Redesigning an antibody against a Bacillus BIG2 domain-containing protein

The starting design is an antibody Fv whose loops sit across several strands and neighbouring loops of its target, a BIG2 domain-containing protein from Bacillus.

Target sequence: MLSSFRLQKHFTTSSYAKTQTDTPHIKLVPSVVPVIGVQLHKAKLKLKAGQRAELTAAVLPSLASNQELIWTSNSPDIVEINATKHKAIVTGKQAGRAVIIVTTAEGKFRDLCIVHVQPYITKPK

Starting design: VH: EVQLVQSGAEVKKPGASVKVSCKASGYTFTDHSIHWVRQAPGQGLEWIGYIYPKSGKTTYRRKFQGRVTMTADTSTSTVYMELSSLRSEDTAVYYCARGTEDNQTPDYWGQGTLVTVSS VL: DVQVTQSPSSLSASVGDRVTITCRSSQSISNEEVSFLYSWYLHKPGKAPQLLIYEASKRFSGVPDRFSGSGSGTDFTLTISSLQPEDFATYYCQQTLNTPRTFGQGTKVEIK

Backbone model:
Amino acid sequence: MLSSFRLQKHFTTSSYAKTQTDTPHIKLVPSVVPVIGVQLHKAKLKLKAGQRAELTAAVLPSLASNQELIWTSNSPDIVEINATKHKAIVTGKQAGRAVIIVTTAEGKFRDLCIVHVQPYITKPK
Amino acid sequence: EVQLVQSGAEVKKPGASVKVSCKASGYTFTDHSIHWVRQAPGQGLEWIGYIYPKSGKTTYRRKFQGRVTMTADTSTSTVYMELSSLRSEDTAVYYCARGTEDNQTPDYWGQGTLVTVSS
Amino acid sequence: DVQVTQSPSSLSASVGDRVTITCRSSQSISNEEVSFLYSWYLHKPGKAPQLLIYEASKRFSGVPDRFSGSGSGTDFTLTISSLQPEDFATYYCQQTLNTPRTFGQGTKVEIK
């Protein structure tokens, strides 16, 4: 009972006596499985400047029809991202804290990862 | 002490451009972002965007994308914000503010520059 | 866009009063760990805005201890424990969780 596709009738009646009648042509419309969320595999990352890590996202449910994601960094000069579909390569650019947000195109569901880029220069000065 | 000193008031006609300067002192200029925020008469604070002087990288609020340009001159420790295709609703006081290193929170602010757009 | 909504929009108070201003974020993630992305400012006409509280609860340099901030997730509060004559101003919260880095609409604190 968890089927998420919508059935529209697409029938072609071909019995000999029935094929001479104007039988309604009922189309099956594929079910649309709505997005209900998104989840990143990590809520936190710790990087050194120049270091890279991988961050992955899952659209919920996994069978959701619209899998499109938008990836953003609130501070690209602290943390830069390069993303394709469900994966982002996260690069620490300089010391500080930034937030990576993934947003579903459908429903605008969000998840976030806080990235702490470690200071590059050691003390004392 | 940290100081941000802005250029003087400007009066412009619709369709013109304005370029506001923000000269920084009292800290390492290239270590901090500079944010621009405006306040129209009777309105609240509106964030425009920021520039990071070390890289020259900018981030603009979408409504200003295509009309705003921020630049930095590290030799004079000065940031500029240029706003083009001015409209009467662009009349406001424009502030520059320094972002903290950790998370780019505006901490020290310039005195503001009144830009008046009138026919 | 993440919006932040302040309450009240204005209030009247006397010197010595305790004042509380709230800020509610429209972001759907109720995560205490993003508190570091919220700040409070004081703004008087003709003067530059001044940072009061950063990271939701930390007082900026030189800010008197009558100013305090608290909150987590989507709800944040600025409290002035005993209002002084210099505290009559407009107060703004700001979020930096996402671009644009929006301010609240402001809370004007007026003398009664």

Numbering is sequential along each chain, not by an antibody scheme. Antibody residues are marked heavy or light, and all others belong to the target. Every structure and effect here is a computed prediction, unconfirmed by experiment.

CDR-H2 meets target Asp77 and Gln94, while CDR-H3 and CDR-L2 form salt bridges with Arg97. CDR-L1 and CDR-L3 cover the hydrophobic strand residues Val99, Ile101, Leu112 and Ile114, and CDR-L3 also reaches Asn74 and Ser75. Each variant is compared with the reference, the best design so far, and its changes are kept only if it improves on it.

We begin with light Leu97→Thr + light Arg101→Tyr. The leucine rests on Val99 and Ile101, and the arginine hydrogen-bonds to Ser75 and the Asn74 backbone. Predicted binding is much weaker. The complex cannot be modelled reliably, so the new contacts are unknown. Lost hydrophobic cover, lost hydrogen bonds or both could be responsible.

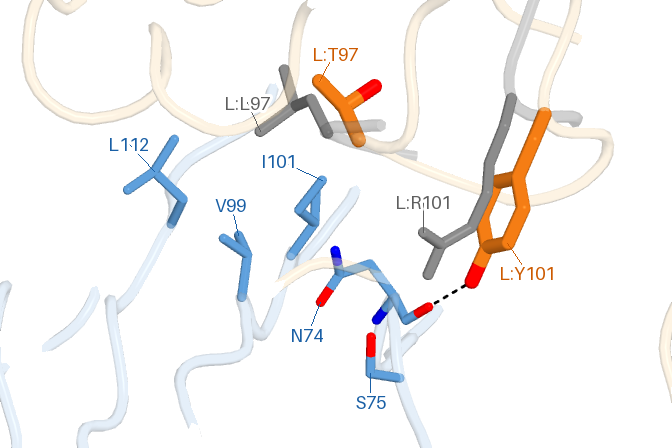
Light Leu97→Thr + light Arg101→Tyr near Asn74, Ser75, Val99 and Ile101, with old side chains gray, new ones orange and target residues blue. Here and below, any dashes link polar atoms that lie close in one sampled model; some don't hold up in repeat predictions, and the text doesn't count them.

In heavy Tyr50→Thr + light Glu55→Trp, the original residues supply a hydrogen bond to Asp77 and a salt bridge with Arg97, respectively. The predicted effect is strongly negative, and the antibody's placement becomes uncertain. Threonine may be too short to reach Asp77, and tryptophan has no charge to offer Arg97.

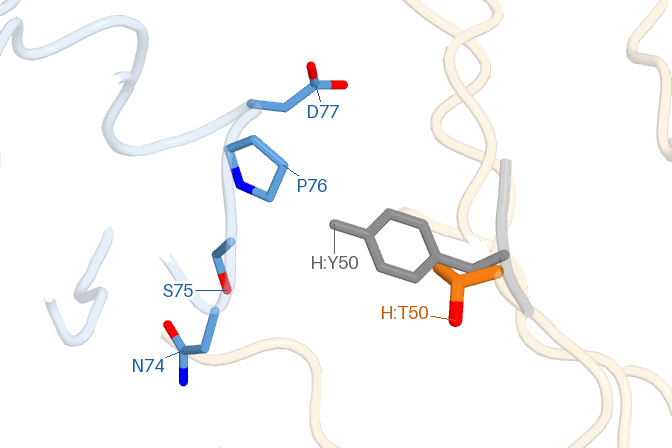
Heavy Tyr50→Thr beside the target loop from Asn74 to Asp77.

Next comes heavy Asp102→Ser + light Phe36→Thr. The aspartate holds Arg97 through a salt bridge and a hydrogen bond between backbones, while the phenylalanine lies against Arg97 and Ile114. Predicted binding is weaker. Serine keeps the backbone bond and threonine hydrogen-bonds to Arg97, but these, with some new packing elsewhere, apparently fail to replace the charge pair and the aromatic ring.

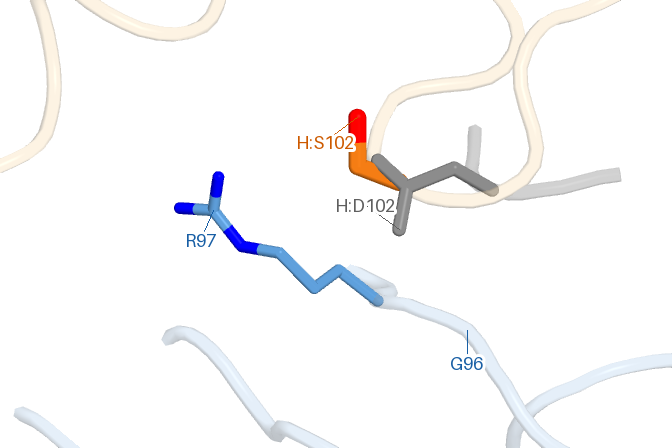
Heavy Asp102→Ser with target Gly96 and Arg97.

Light Val34→Tyr + light Phe36→Ser alters CDR-L1, where the valine touches Leu112 and the phenylalanine touches Arg97 and Ile114. The variant has a large negative predicted effect and yields no dependable structure. Enlarging one side chain while making the other small and polar plausibly spoils the fit to the hydrophobic strands.

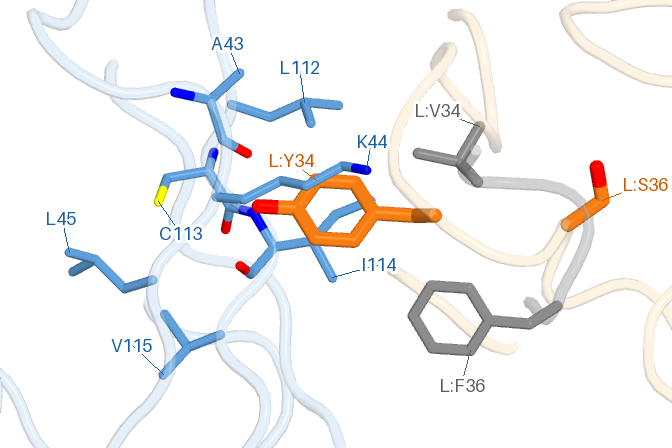
Light Val34→Tyr + light Phe36→Ser, laid onto the reference pose, near target Lys44, Leu112 and Ile114.

Light Glu33→Tyr + light Arg101→Tyr replaces a glutamate paired with Lys44 and the arginine bonded to Asn74 and Ser75. Predicted binding is about the same, so the reference stands. Light Tyr33 lies against Ala43, Lys44 and Ile114, while light Tyr101 finds no stable partner. The antibody shifts, with CDR-H3 gaining hydrogen bonds to Asn74 and Ser75 as CDR-H2 loses those to Asp77 and Gln94. Gains and losses seem to cancel, so the arginine is dispensable in at least this setting.

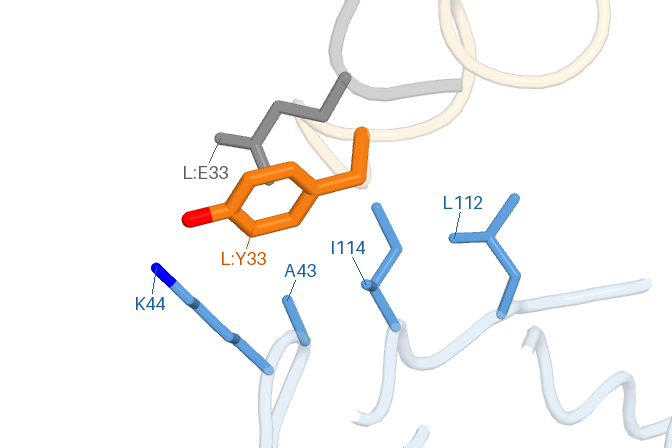
Light Glu33→Tyr with target Ala43, Lys44, Leu112 and Ile114.

At the same positions, light Glu33→Arg + light Arg101→Ser again replaces the partners of Lys44 and of Asn74 and Ser75. Predicted binding is far weaker, with no trustworthy arrangement of the complex. The new arginine may repel Lys44 and offer nothing to offset the change in CDR-L3.

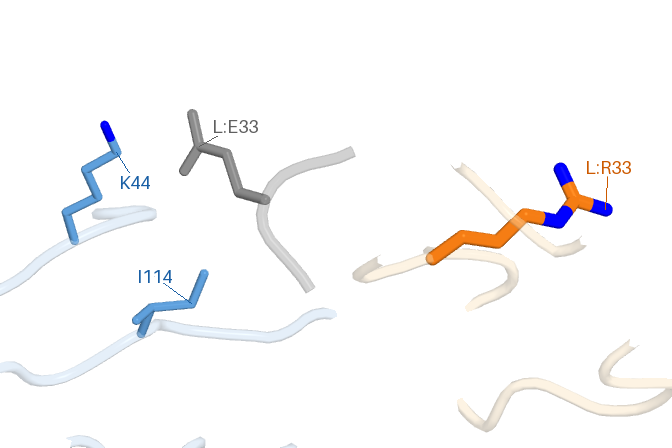
Light Glu33→Arg, laid onto the reference pose, near target Lys44 and Ile114.

Consider heavy Asp102→Tyr + light Leu97→Trp, where the aspartate pairs with Arg97 and the leucine covers Val99 and Ile101. The predicted effect is negative. Tyrosine touches Gly96 and retains the backbone bond to Arg97, without the salt bridge. Tryptophan lies on Ile101 and Leu112, its backbone bonding to Asn74. CDR-L1 gains some contacts, but light Phe36 leaves Arg97 and Ile114, so a looser hold on Arg97 may contribute.

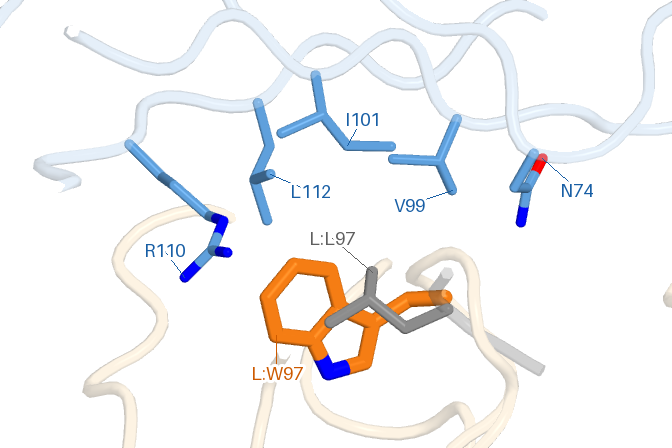
Light Leu97→Trp among target Asn74, Val99, Ile101 and Leu112.

Heavy Tyr52→Asn exchanges a ring that leans on Asp77 and Gln94 and hydrogen-bonds to the latter. Predicted binding is stronger, and this variant becomes the reference. Asparagine hydrogen-bonds to both residues while staying against Asp77, which suggests that a compact amide suits this polar spot. Elsewhere, heavy Gln104 gains bonds to Asn74, Ser75 and the Arg97 backbone, while heavy Asp102 loses its backbone bond and light Leu97 leaves Val99.

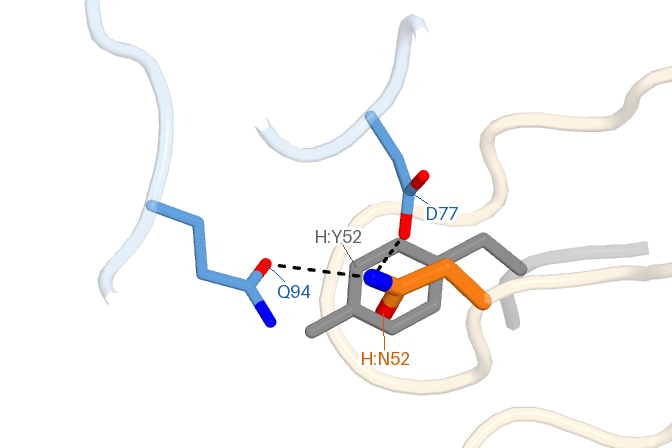
Heavy Tyr52→Asn with target Asp77 and Gln94.

Heavy Asn52→Lys + light Leu97→Phe changes that asparagine, bonded to Asp77 and Gln94, along with the leucine now resting on Ile101. The predicted effect is large and negative, and the model is too uncertain to show contacts. Lysine may be too long despite complementing the charge of Asp77, or phenylalanine may fit the strands poorly.

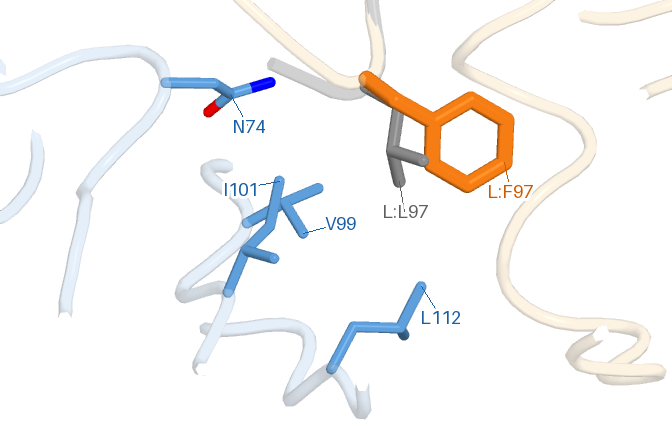
Light Leu97→Phe near target Asn74, Val99, Ile101 and Leu112.

Heavy Asn52→Gln + light Ser28→Arg lengthens the amide at Asp77 and Gln94 and replaces a serine that only grazes Arg110. Predicted binding is much weaker. Glutamine touches Asp77 and Gln94 but hydrogen-bonds to neither. The arginine makes no lasting contact, although light Ser30 gains a bond to Asp111. An extra methylene probably misplaces the amide, but positive charge near Arg110 could also be costly.

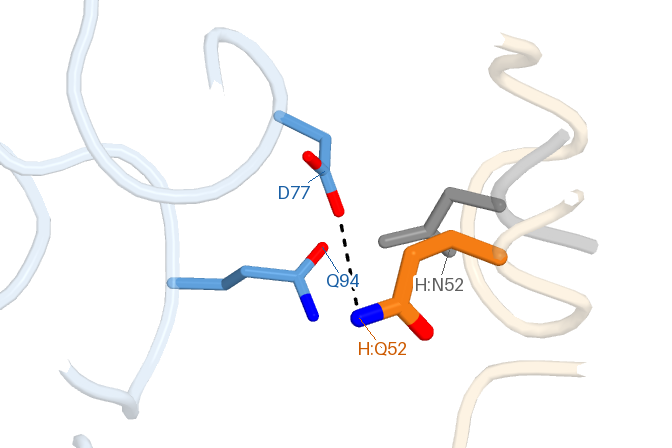
Heavy Asn52→Gln with target Asp77 and Gln94.

With heavy Gln104→His, the outgoing residue hydrogen-bonds to Asn74, Ser75 and the Arg97 backbone. This change has a negative predicted effect. Histidine keeps only the bond to Arg97, though light Leu97 regains Val99. The rigid ring likely cannot span the site as the flexible amide does.

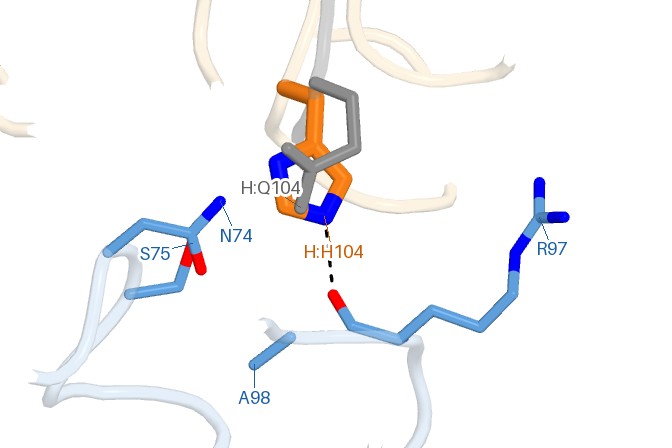
Heavy Gln104→His among target Asn74, Ser75, Arg97 and Ala98.

Now take heavy Glu101→Leu + light Thr99→Ile. The glutamate has no consistent target contact, and the threonine only brushes Ser73 and Asn74. The predicted effect is positive, and both changes enter the reference. Isoleucine settles against Asn74 and Pro76, while leucine just reaches Ala95 and Gly96. Heavy Asp102 recovers its backbone bond, and heavy Gln104 trades its bonds to Asn74 and Arg97 for one to Asp77 and contact with Ile78. Added nonpolar packing is a plausible cause, though neither change is tested alone.

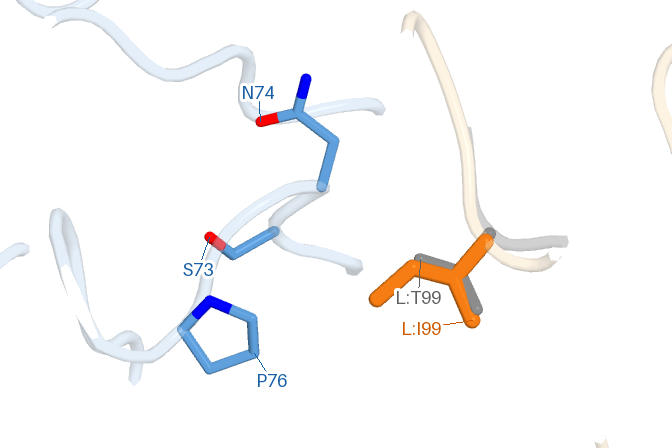
Light Thr99→Ile beside target Ser73, Asn74 and Pro76.

Heavy Asp102→Glu + light Val34→Leu adds a carbon each to the aspartate paired with Arg97 and the valine lying on Leu112 and Ile114. Predicted binding comes out weaker. Both new residues keep the same interactions, salt bridge included, so the contacts do not explain the result.

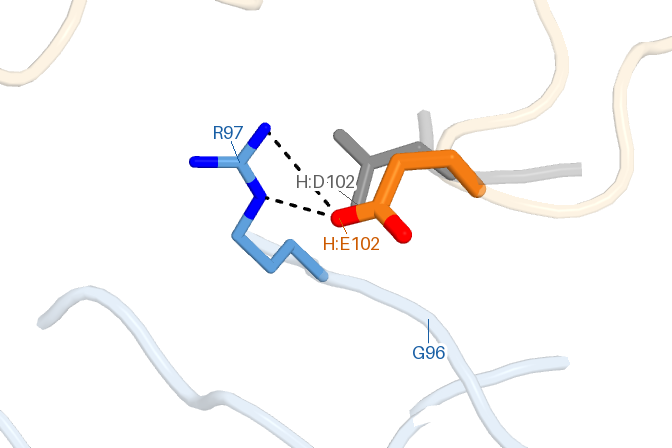
Heavy Asp102→Glu with target Gly96 and Arg97.

In light Thr96→Ser + light Asn98→Asp, the threonine bonds to Asn74 through its backbone and the asparagine sits against Ile101. Predicted binding is stronger, making this the new reference. Serine preserves the backbone bond, and aspartate stays on Ile101 while adding a salt bridge with Arg110. That pairing may outweigh the loss of the heavy Gln104 bond to Asp77 and the light Leu37 contact with Val99, but the serine's share cannot be separated.

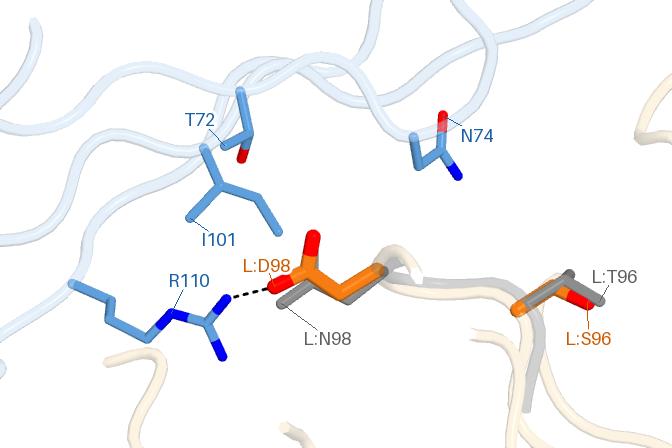
Light Thr96→Ser + light Asn98→Asp with target Thr72, Asn74, Ile101 and Arg110.

Heavy Lys57→Ser shortens a side chain that runs along Pro76 and Asp77. The predicted effect is roughly neutral, and lysine stays. Serine scarcely reaches Asp77, suggesting that the lysine's packing contributes little overall.

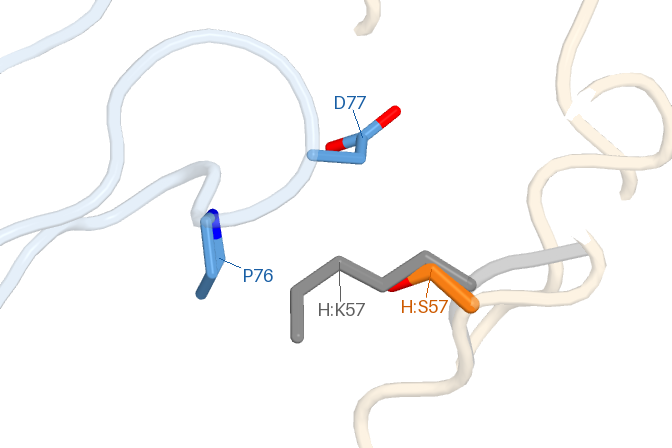
Heavy Lys57→Ser beside target Pro76 and Asp77.

Light Ile29→Leu moves the branch in a side chain that contacts Arg110 and Leu112. Predicted binding is essentially unchanged, so isoleucine is retained. Leucine covers the same residues and Asp111 as well, and either shape appears to serve.

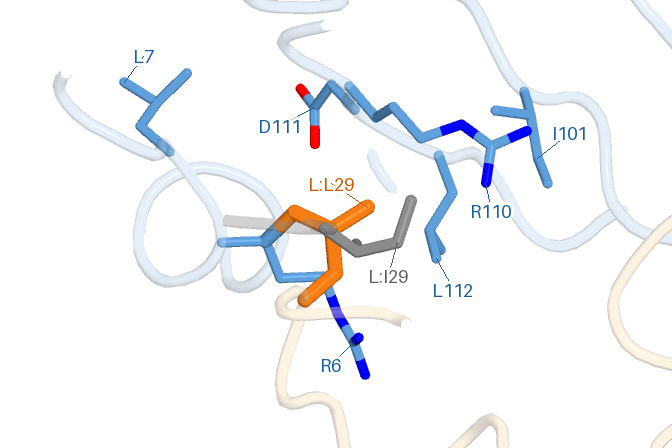
Light Ile29→Leu near target Arg110, Asp111 and Leu112.

The best design overall carries heavy Tyr52→Asn + heavy Glu101→Leu + light Thr96→Ser + light Asn98→Asp + light Thr99→Ile. Its predicted binding is far stronger than that of the starting design, and its interface is modelled with confidence.

Final design: VH: EVQLVQSGAEVKKPGASVKVSCKASGYTFTDHSIHWVRQAPGQGLEWIGYINPKSGKTTYRRKFQGRVTMTADTSTSTVYMELSSLRSEDTAVYYCARGTLDNQTPDYWGQGTLVTVSS VL: DVQVTQSPSSLSASVGDRVTITCRSSQSISNEEVSFLYSWYLHKPGKAPQLLIYEASKRFSGVPDRFSGSGSGTDFTLTISSLQPEDFATYYCQQSLDIPRTFGQGTKVEIK

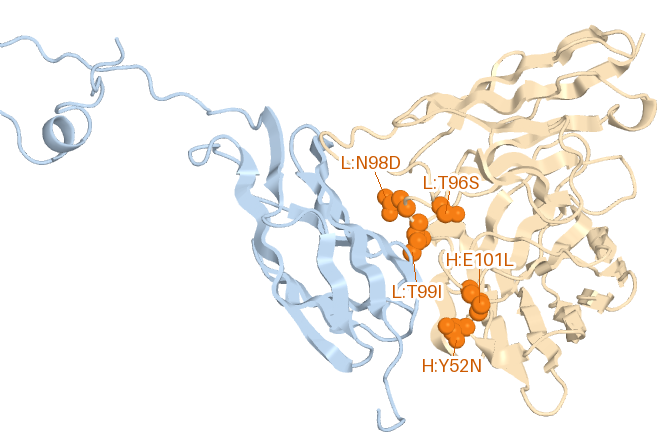
The whole final complex, with the target pale blue, the antibody pale orange and side chains that differ from the start as orange spheres.

Against this target, the predictions favor acidic partners for the arginines: heavy Asp102 and light Glu55 at Arg97, and light Asp98 at Arg110. They favor nonpolar cover for Val99, Ile101, Leu112 and Ile114, supplied by light Val34, light Phe36, light Leu97 and either isoleucine or leucine at light position 29. At Asp77 and Gln94 they prefer the short amide of heavy Asn52, with heavy Tyr50 also bonding to Asp77. The rest of the loop from Asn74 to Ile78 takes packing from heavy Gln104 and light Ile99, and hydrogen bonds from light Arg101 and the light Ser96 backbone.

The predictions argue against histidine at heavy position 104. Less certainly, because these changes come in pairs, they also discourage removing the acids around Arg97, placing glutamine or lysine at heavy position 52, shrinking heavy Tyr50 or light Phe36, enlarging heavy Asp102 or light Val34, resizing light Leu97, and adding arginine to CDR-L1 near Lys44 or Arg110.